# Mutating a nanobody against a bacterial sulfurtransferase

Target, a bacterial sulfurtransferase: MNTELPERDGDGYLTDMNAWTPEVARAMAEDDEYELTDEKWQQILKAREYYDEFNVVPPIRKFSKYLGADQKAMFKLWLTGPMKPITKYGGLPKPTGCV

Starting nanobody, numbered sequentially along the chain: QVQLVESGGGLVQPGGSLRLSCAASGFPSYIFRYLTMGWFRQAPGQGLEAVAAIYVGDGTTYYADSVKGRFTISRDNSKNTLYLQMNSLRAEDTAVYYCAARVGKNGLNPGTYQYWGQGTLVTVSS

Here is the predicted structure of the unmutated complex.
Amino acid sequence: MNTELPERDGDGYLTDMNAWTPEVARAMAEDDEYELTDEKWQQILKAREYYDEFNVVPPIRKFSKYLGADQKAMFKLWLTGPMKPITKYGGLPKPTGCV
Amino acid sequence: QVQLVESGGGLVQPGGSLRLSCAASGFPSYIFRYLTMGWFRQAPGQGLEAVAAIYVGDGTTYYADSVKGRFTISRDNSKNTLYLQMNSLRAEDTAVYYCAARVGKNGLNPGTYQYWGQGTLVTVSS
Repeated sequence: MNTELPERDGDGYLTDMNAWTPEVARAMAEDDEYELTDEKWQQILKAREYYDEFNVVPPIRKFSKYLGADQKAMFKLWLTGPMKPITKYGGLPKPTGCV
Repeated sequence: QVQLVESGGGLVQPGGSLRLSCAASGFPSYIFRYLTMGWFRQAPGQGLEAVAAIYVGDGTTYYADSVKGRFTISRDNSKNTLYLQMNSLRAEDTAVYYCAARVGKNGLNPGTYQYWGQGTLVTVSS
């Protein structure tokens, strides 16, 4: 039984999406010294739900509508473009556009 | 501290029925609706086989072809309990049955499941 953090690429993303668990995500964030608050968790889980339904990572504009959230508030919450930390700690593919 | 605890296994004659239960605990409340929960089985000397799964968020169900029409997966939202009703049992259904859960909707690939119970034995024998 392996309890080590799964392999991450040079940008910090999991190389195998199927290795993701909430515990892995928490460990990744702790290693990066990044705080995952309950609100951030809810957005991560919604992004995984979106990906499961549509098989793509949404751009921030579509994702904010999916959440019913204000984009400006999301930038304040994540302190960066939200889609990079959401996808990284959500075990999802890197976003290819605006984050 | 997530726990999945199976029950309801036993000895039954071919053609009979059993109902398996899986009690889930230890999930944060905000995660539960994003879970897929499922049943997998392993017969002696065989690999792990998917049986059925259900996505908590919208109730979508998945079944292996070998059990369609005979087994029904369901859950009780009020009790966080997963069920597998097994009818028309055959000797080939003899296995240890595992309850499992994953975060996300995709249903029958055991390699994607993150939480596993200890298993309950079902023996179908005359």

All structures and binding outcomes described here were computed, and none was measured.

## Trial 1: Thr112Arg

The Thr112Arg variant was predicted to bind far more strongly than the starting nanobody. In the binder's CDR3 loop, Thr112 had only grazed target Asn18, whereas arginine formed a salt bridge with target Asp52. Pairing a long, positive side chain with this carboxylate apparently outweighed the loss of a hydrogen bond from binder Gln114 to the backbone of target Trp20. The variant became the running best.

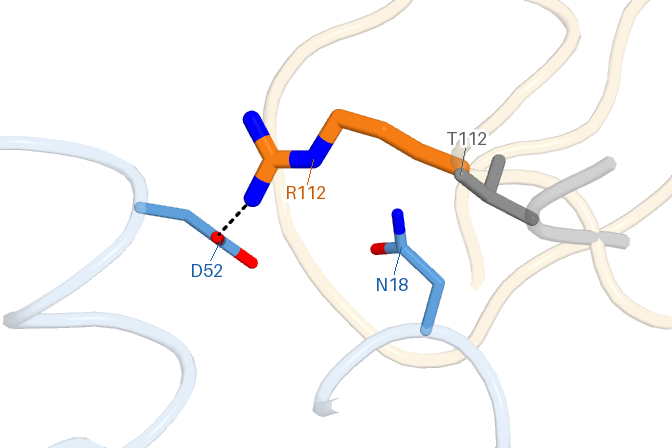
Thr112Arg beside target Asn18 and Asp52, with the old side chain in gray, the new one in orange and target residues in blue. The close-ups each come from a single predicted structure, whose polar contacts are dashed; the text counts only contacts that most of the models share.

## Trial 2: Tyr55Arg + Tyr115Arg

Tyr55Arg + Tyr115Arg gave what was modelled as a far poorer binder than the running best, and the pair was dropped. Tyr55 in CDR2 had hydrogen-bonded to target Glu49 and packed against it, while Tyr115 in CDR3 had brushed target Thr21 and Pro22. The variant could not be placed reliably on the target, and neither mutation could be singled out from this trial.

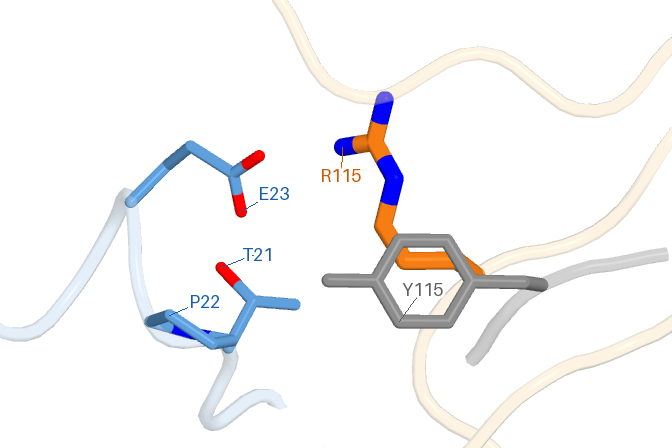
Tyr115Arg with target Thr21, Pro22 and Glu23.

## Trial 3: Gly104His

Predicted affinity fell sharply after Gly104His, so glycine stayed. This CDR3 residue had made only glancing contact with target Asp52, and no dependable binding geometry emerged with histidine. Glycine takes little space and permits unusual backbone angles, so a ring here may have crowded the interface or distorted the loop.

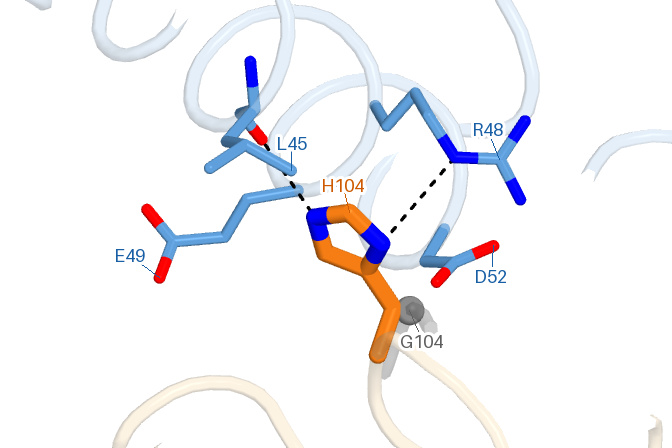
Gly104His with target Leu45, Arg48, Glu49 and Asp52.

## Trial 4: Lys105Pro

The Lys105Pro variant was predicted to bind much less strongly and was set aside. Lys105 in CDR3 had hydrogen-bonded to target Asp52 through its backbone. Proline lacks a backbone amide hydrogen and restricts the chain's shape, either of which could have disrupted that bond, although the variant's placement was too uncertain to confirm it.

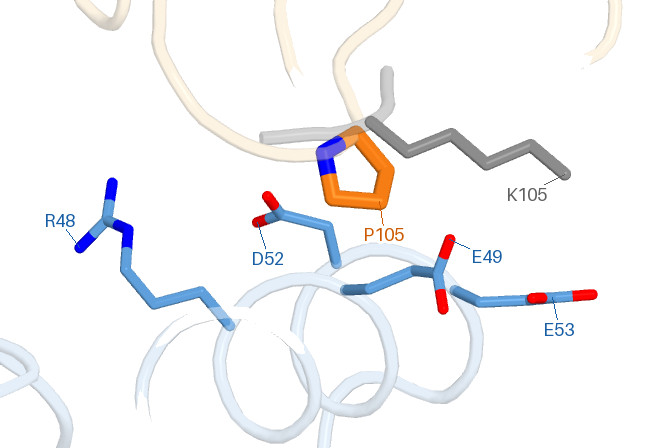
Lys105Pro, superimposed on the earlier design's pose, with target Arg48, Glu49, Asp52 and Glu53.

## Trial 5: Tyr55Arg

Tyr55Arg alone made a far poorer predicted binder than the running best and was discarded. Tyrosine had offered target Glu49 both a hydrogen bond and a packing surface, while arginine yielded no trustworthy complex. This mutation was thus enough to produce a setback like that of trial 2. An opposite charge near a glutamate looks attractive, but the fit of the tyrosine seemed to matter more.

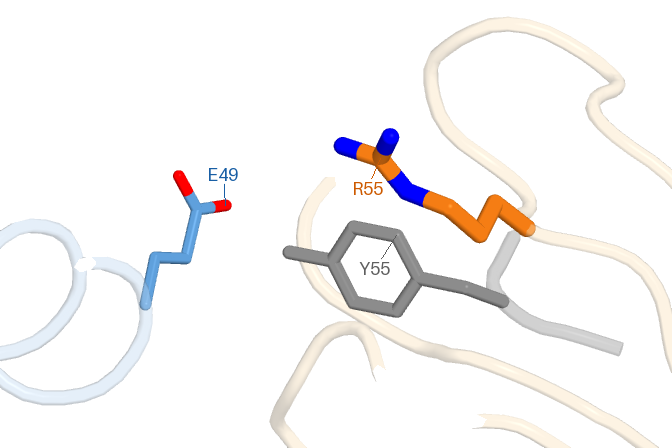
Tyr55Arg beside target Glu49.

## Trial 6: Tyr30Gln

Computed affinity was roughly maintained after Tyr30Gln, and the running best did not change. The tyrosine in CDR1 had rested against target Trp41, whereas Gln30 made a backbone hydrogen bond to target Gln42. The new polar contact may have compensated for the lost aromatic packing.

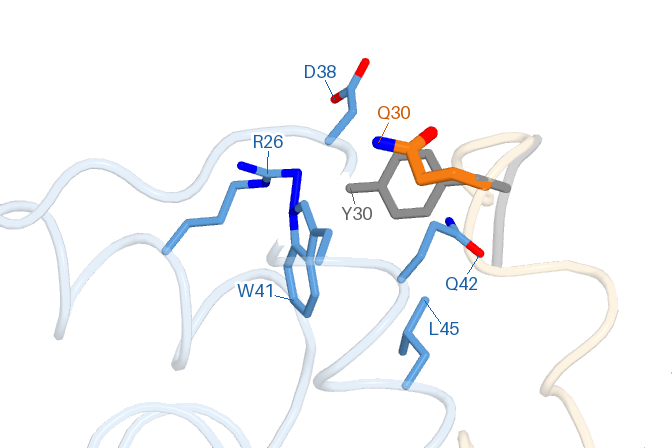
Tyr30Gln with target Arg26, Asp38, Trp41, Gln42 and Leu45.

## Trial 7: Tyr30Phe

The Tyr30Phe variant was predicted to bind more strongly. Phenylalanine kept the CDR1 contact with target Trp41 and also packed against target Leu45. Removing the hydroxyl probably let the ring settle more fully onto this hydrophobic patch. Phe30 joined Arg112 in the running best.

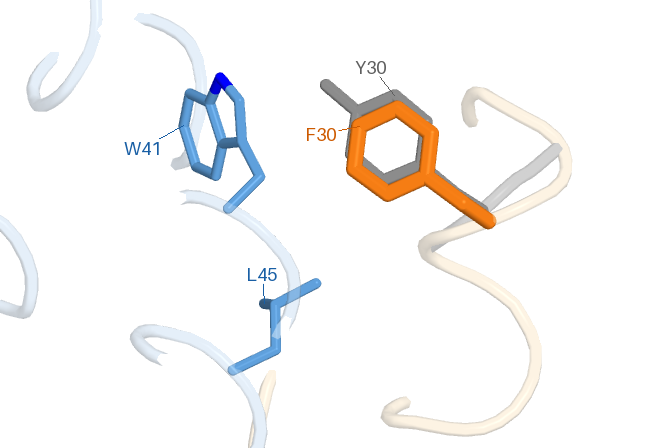
Tyr30Phe beside target Trp41 and Leu45.

## Trial 8: Tyr55Trp + Gly111Gln

With Tyr55Trp + Gly111Gln, the nanobody was expected to be a much poorer binder, and neither mutation was kept. Binder Tyr55 had packed against and hydrogen-bonded to target Glu49, and Gly111 in CDR3 had just reached target Asn18. The variant had no well-defined position on the target. Losing the tyrosine was a plausible cause, given trial 5, but added bulk at position 111 could also have contributed.

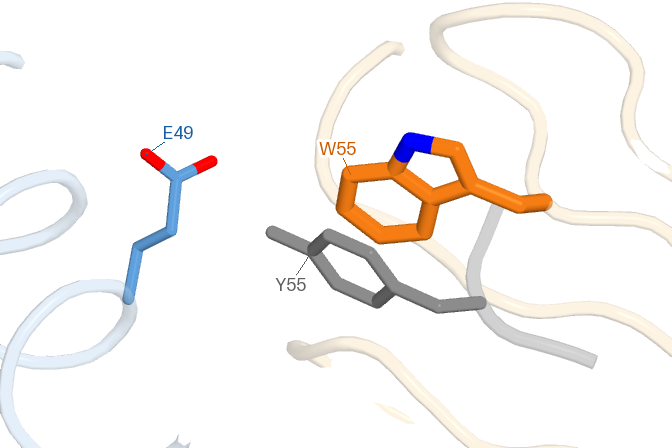
Tyr55Trp beside target Glu49.

## Trial 9: Arg112Tyr

Modelled affinity dropped steeply following Arg112Tyr, so arginine remained. Tyrosine packed against target Asn18 but gave up the salt bridge to target Asp52. Binder Arg102 also lost its bridge to that aspartate, and binder Tyr115 shifted its packing from target Thr21 to Glu23. Together with trial 1, this suggested that position 112 needed arginine's charge and reach more than simple bulk.

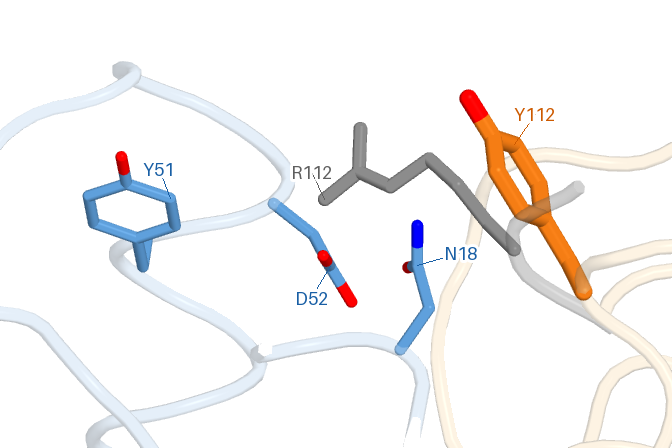
Arg112Tyr with target Asn18, Tyr51 and Asp52.

## Trial 10: Phe30Met + Lys105Tyr

The Phe30Met + Lys105Tyr variant was predicted to bind far less strongly and was not carried forward. In CDR1, Met30 lay against target Asp38, Trp41 and Gln42 but lacked phenylalanine's contact with Leu45. In CDR3, Tyr105 packed against target Glu49, replacing lysine's backbone hydrogen bond to target Asp52 and its salt bridge with Glu53.

Elsewhere, binder Ile31 left target Leu45, and binder Val103 lost its backbone hydrogen bond to target Arg48. These losses apparently outweighed a restored bond from binder Gln114 to the target Trp20 backbone and the separation of binder Arg33 from the similarly charged target Lys46.

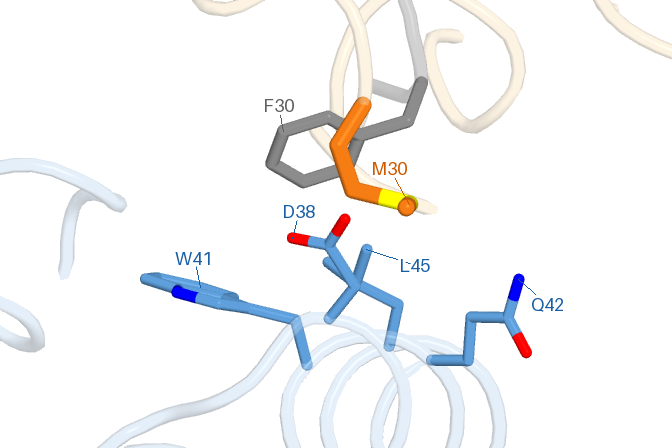
Phe30Met with target Asp38, Trp41, Gln42 and Leu45.

## Trial 11: Phe32Leu + Asn109Asp

Phe32Leu + Asn109Asp produced a better predicted binder than the running best, and both mutations were carried forward. Neither position 32 in CDR1 nor position 109 in CDR3 touched the target consistently, before or after, so the contacts did not explain the gain. An effect on loop shape or overall charge was possible, from either mutation or both.

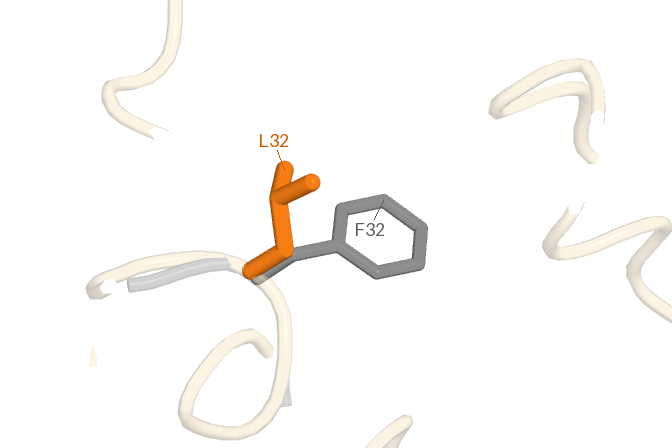
Phe32Leu, with no target residue near enough to be drawn.

## Trial 12: Tyr115Phe

Predicted affinity held about level after Tyr115Phe, and the running best kept its tyrosine. By this stage, Tyr115 in CDR3 packed against target Thr21 and hydrogen-bonded to target Glu23. Phenylalanine preserved only the packing, while binder Tyr34 gained a hydrogen bond to target Gln42. The hydroxyl may have contributed little, or the new bond may have offset its loss.

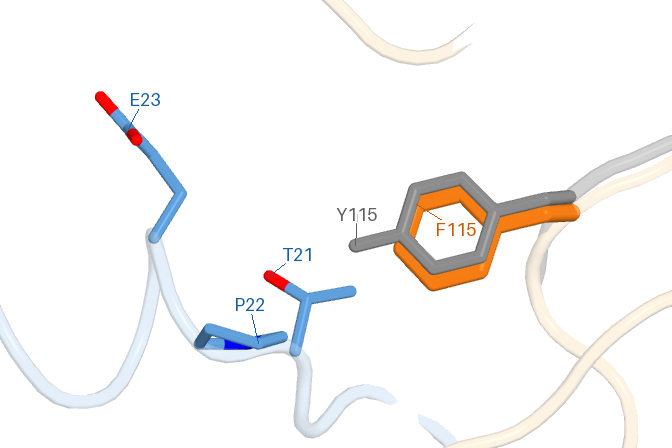
Tyr115Phe with target Thr21, Pro22 and Glu23.

## Trial 13: Ile31Trp + Tyr34Phe

The Ile31Trp + Tyr34Phe variant was computed to bind much less strongly, and both CDR1 mutations were dropped. Trp31 retained isoleucine's packing against target Pro22 and Leu45 and added Trp41. Phe34 retained tyrosine's packing against target Leu45 and Lys46 and added Glu49. Binder Phe30 also gained contact with target Asp38 and Gln42, while binder Gln114 lost a hydrogen bond to the backbone of target Asn18.

These contacts did not readily explain so large a decline. Touching more of the target does not necessarily mean fitting it better.

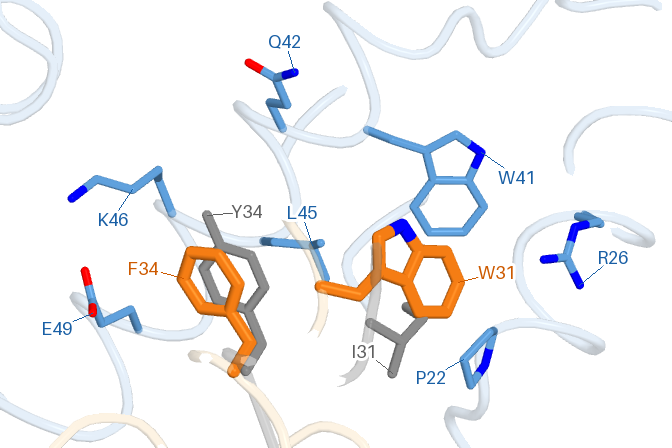
Ile31Trp + Tyr34Phe with target Pro22, Arg26, Trp41, Gln42, Leu45, Lys46 and Glu49.

## Trial 14: Tyr34Met + Val103Tyr

Tyr34Met + Val103Tyr gave a far poorer modelled binder, leaving the running best unchanged. Tyr34 in CDR1 had lain against target Leu45 and Lys46. Val103 in CDR3 had nestled against target Trp20 and Pro22, with its backbone hydrogen-bonded to target Arg48. No reliable complex was found for the variant. Tyrosine may have been too large for the valine's site, or flexible methionine a poor substitute for a ring.

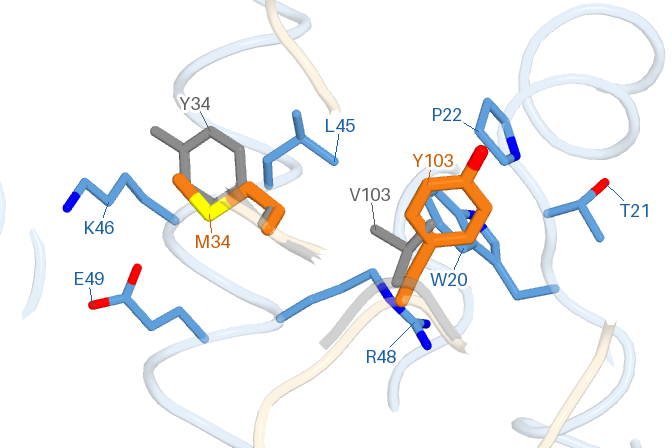
Tyr34Met + Val103Tyr with target Trp20, Thr21, Pro22, Leu45, Lys46, Arg48 and Glu49.

## Trial 15: Lys105Pro

Expected affinity decreased greatly when Lys105Pro was tried on the updated running best, so lysine stayed. Besides its backbone hydrogen bond to target Asp52, this CDR3 lysine had packed against target Glu53 and formed a salt bridge with it. Proline again left the binding geometry unresolved, suggesting that the intervening mutations had not made the loop more tolerant of it.

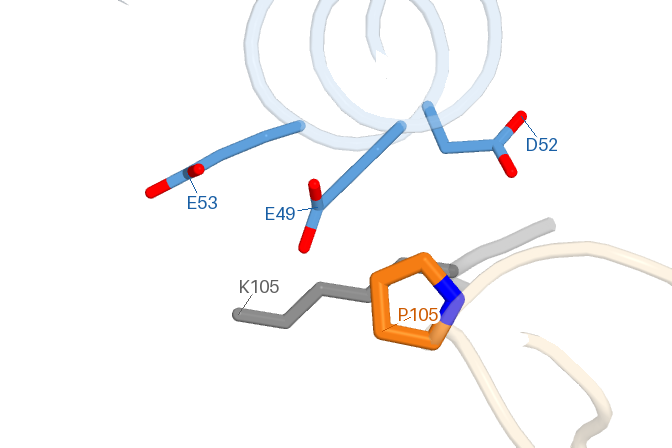
Lys105Pro with target Glu49, Asp52 and Glu53.

## Trial 16: Gly104Lys + Arg112Ser

The Gly104Lys + Arg112Ser variant was predicted to bind far more weakly and was discarded. In CDR3, Lys104 only skimmed target Arg48 and Asp52, adding little to glycine's faint contact, and Ser112 traded the salt bridge with target Asp52 for a light touch on Asn18.

Salt bridges from binder Arg102 to target Asp52 and from binder Lys105 to target Glu53 also disappeared. New packing by binder Tyr34, Lys105 and Tyr115 apparently could not compensate, nor could the separation of Arg102 from target Arg48. The loop's net charge was unchanged, which suggested that the placement of the charge mattered.

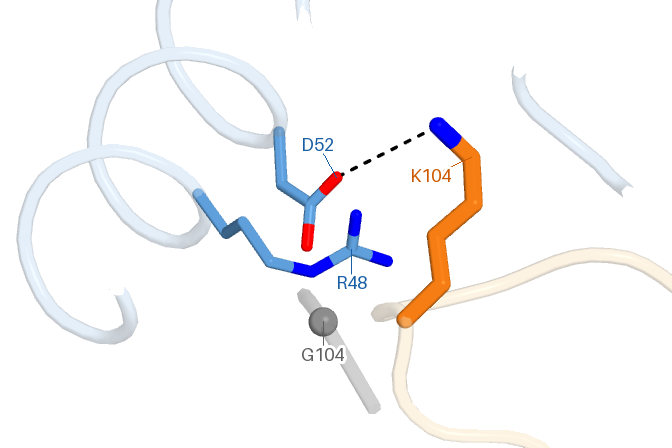
Gly104Lys beside target Arg48 and Asp52.

## Trial 17: Gln114Ser + Tyr115Ser

Gln114Ser + Tyr115Ser made a much poorer predicted binder than the running best and was not kept. In CDR3, both original residues had packed against target Thr21, with Gln114 hydrogen-bonding to the target Asn18 backbone and Tyr115 to target Glu23. Ser114 scarcely reached Thr21, and Ser115 made no lasting contact. The serines were probably too short to cover this part of the target.

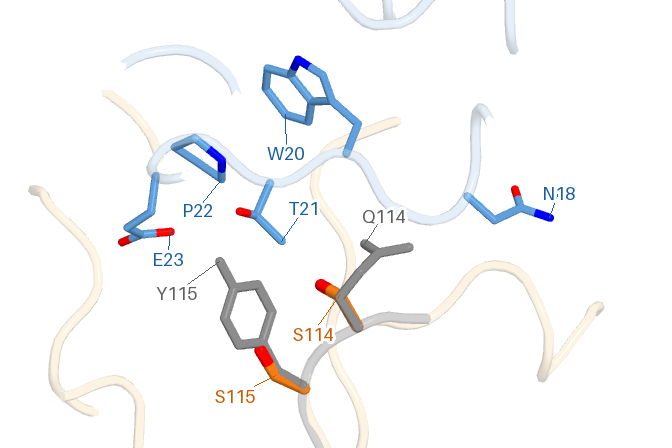
Gln114Ser + Tyr115Ser with target Asn18, Trp20, Thr21, Pro22 and Glu23.

## The final design

The overall best came from trial 11 and carried Tyr30Phe + Phe32Leu + Asn109Asp + Thr112Arg. It was predicted to bind far better than the starting nanobody, with moderate confidence in the modelled interface.

Final sequence: QVQLVESGGGLVQPGGSLRLSCAASGFPSFILRYLTMGWFRQAPGQGLEAVAAIYVGDGTTYYADSVKGRFTISRDNSKNTLYLQMNSLRAEDTAVYYCAARVGKNGLDPGRYQYWGQGTLVTVSS

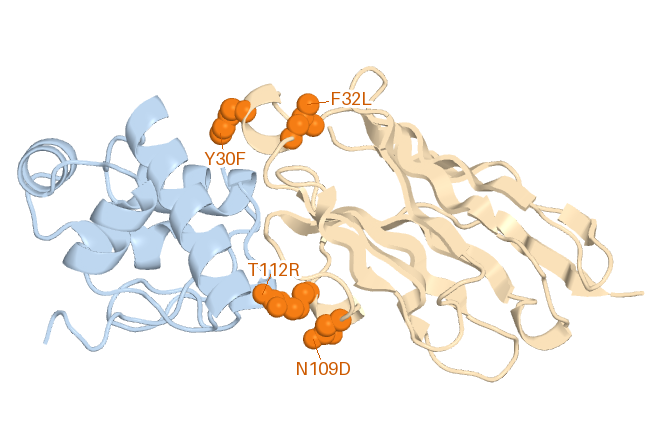
The whole final complex, with the target in pale blue, the binder in pale orange and side chains that differ from the start as orange spheres.

## What this target wants from a binder

The predictions favored well-placed positive side chains facing the target's acidic patch: binder Arg112 and Arg102 at target Asp52, and binder Lys105 at target Glu53. They also favored hydrophobic cover for target Trp20, Pro22, Trp41 and Leu45, supplied by binder Phe30, Ile31, Tyr34 and Val103. Binder Tyr55 suited target Glu49, while binder Gln114 and an aromatic ring at position 115 covered target Thr21. Binder Leu32 and Asp109 helped as a pair, without steady target contact.

The predictions disfavored arginine at binder position 55, histidine at 104, proline at 105 and tyrosine at 112. Larger rings at 31, 55 and 103, replacement of Tyr34, and serines at 114 and 115 also deserved caution, although each was tried only alongside another mutation.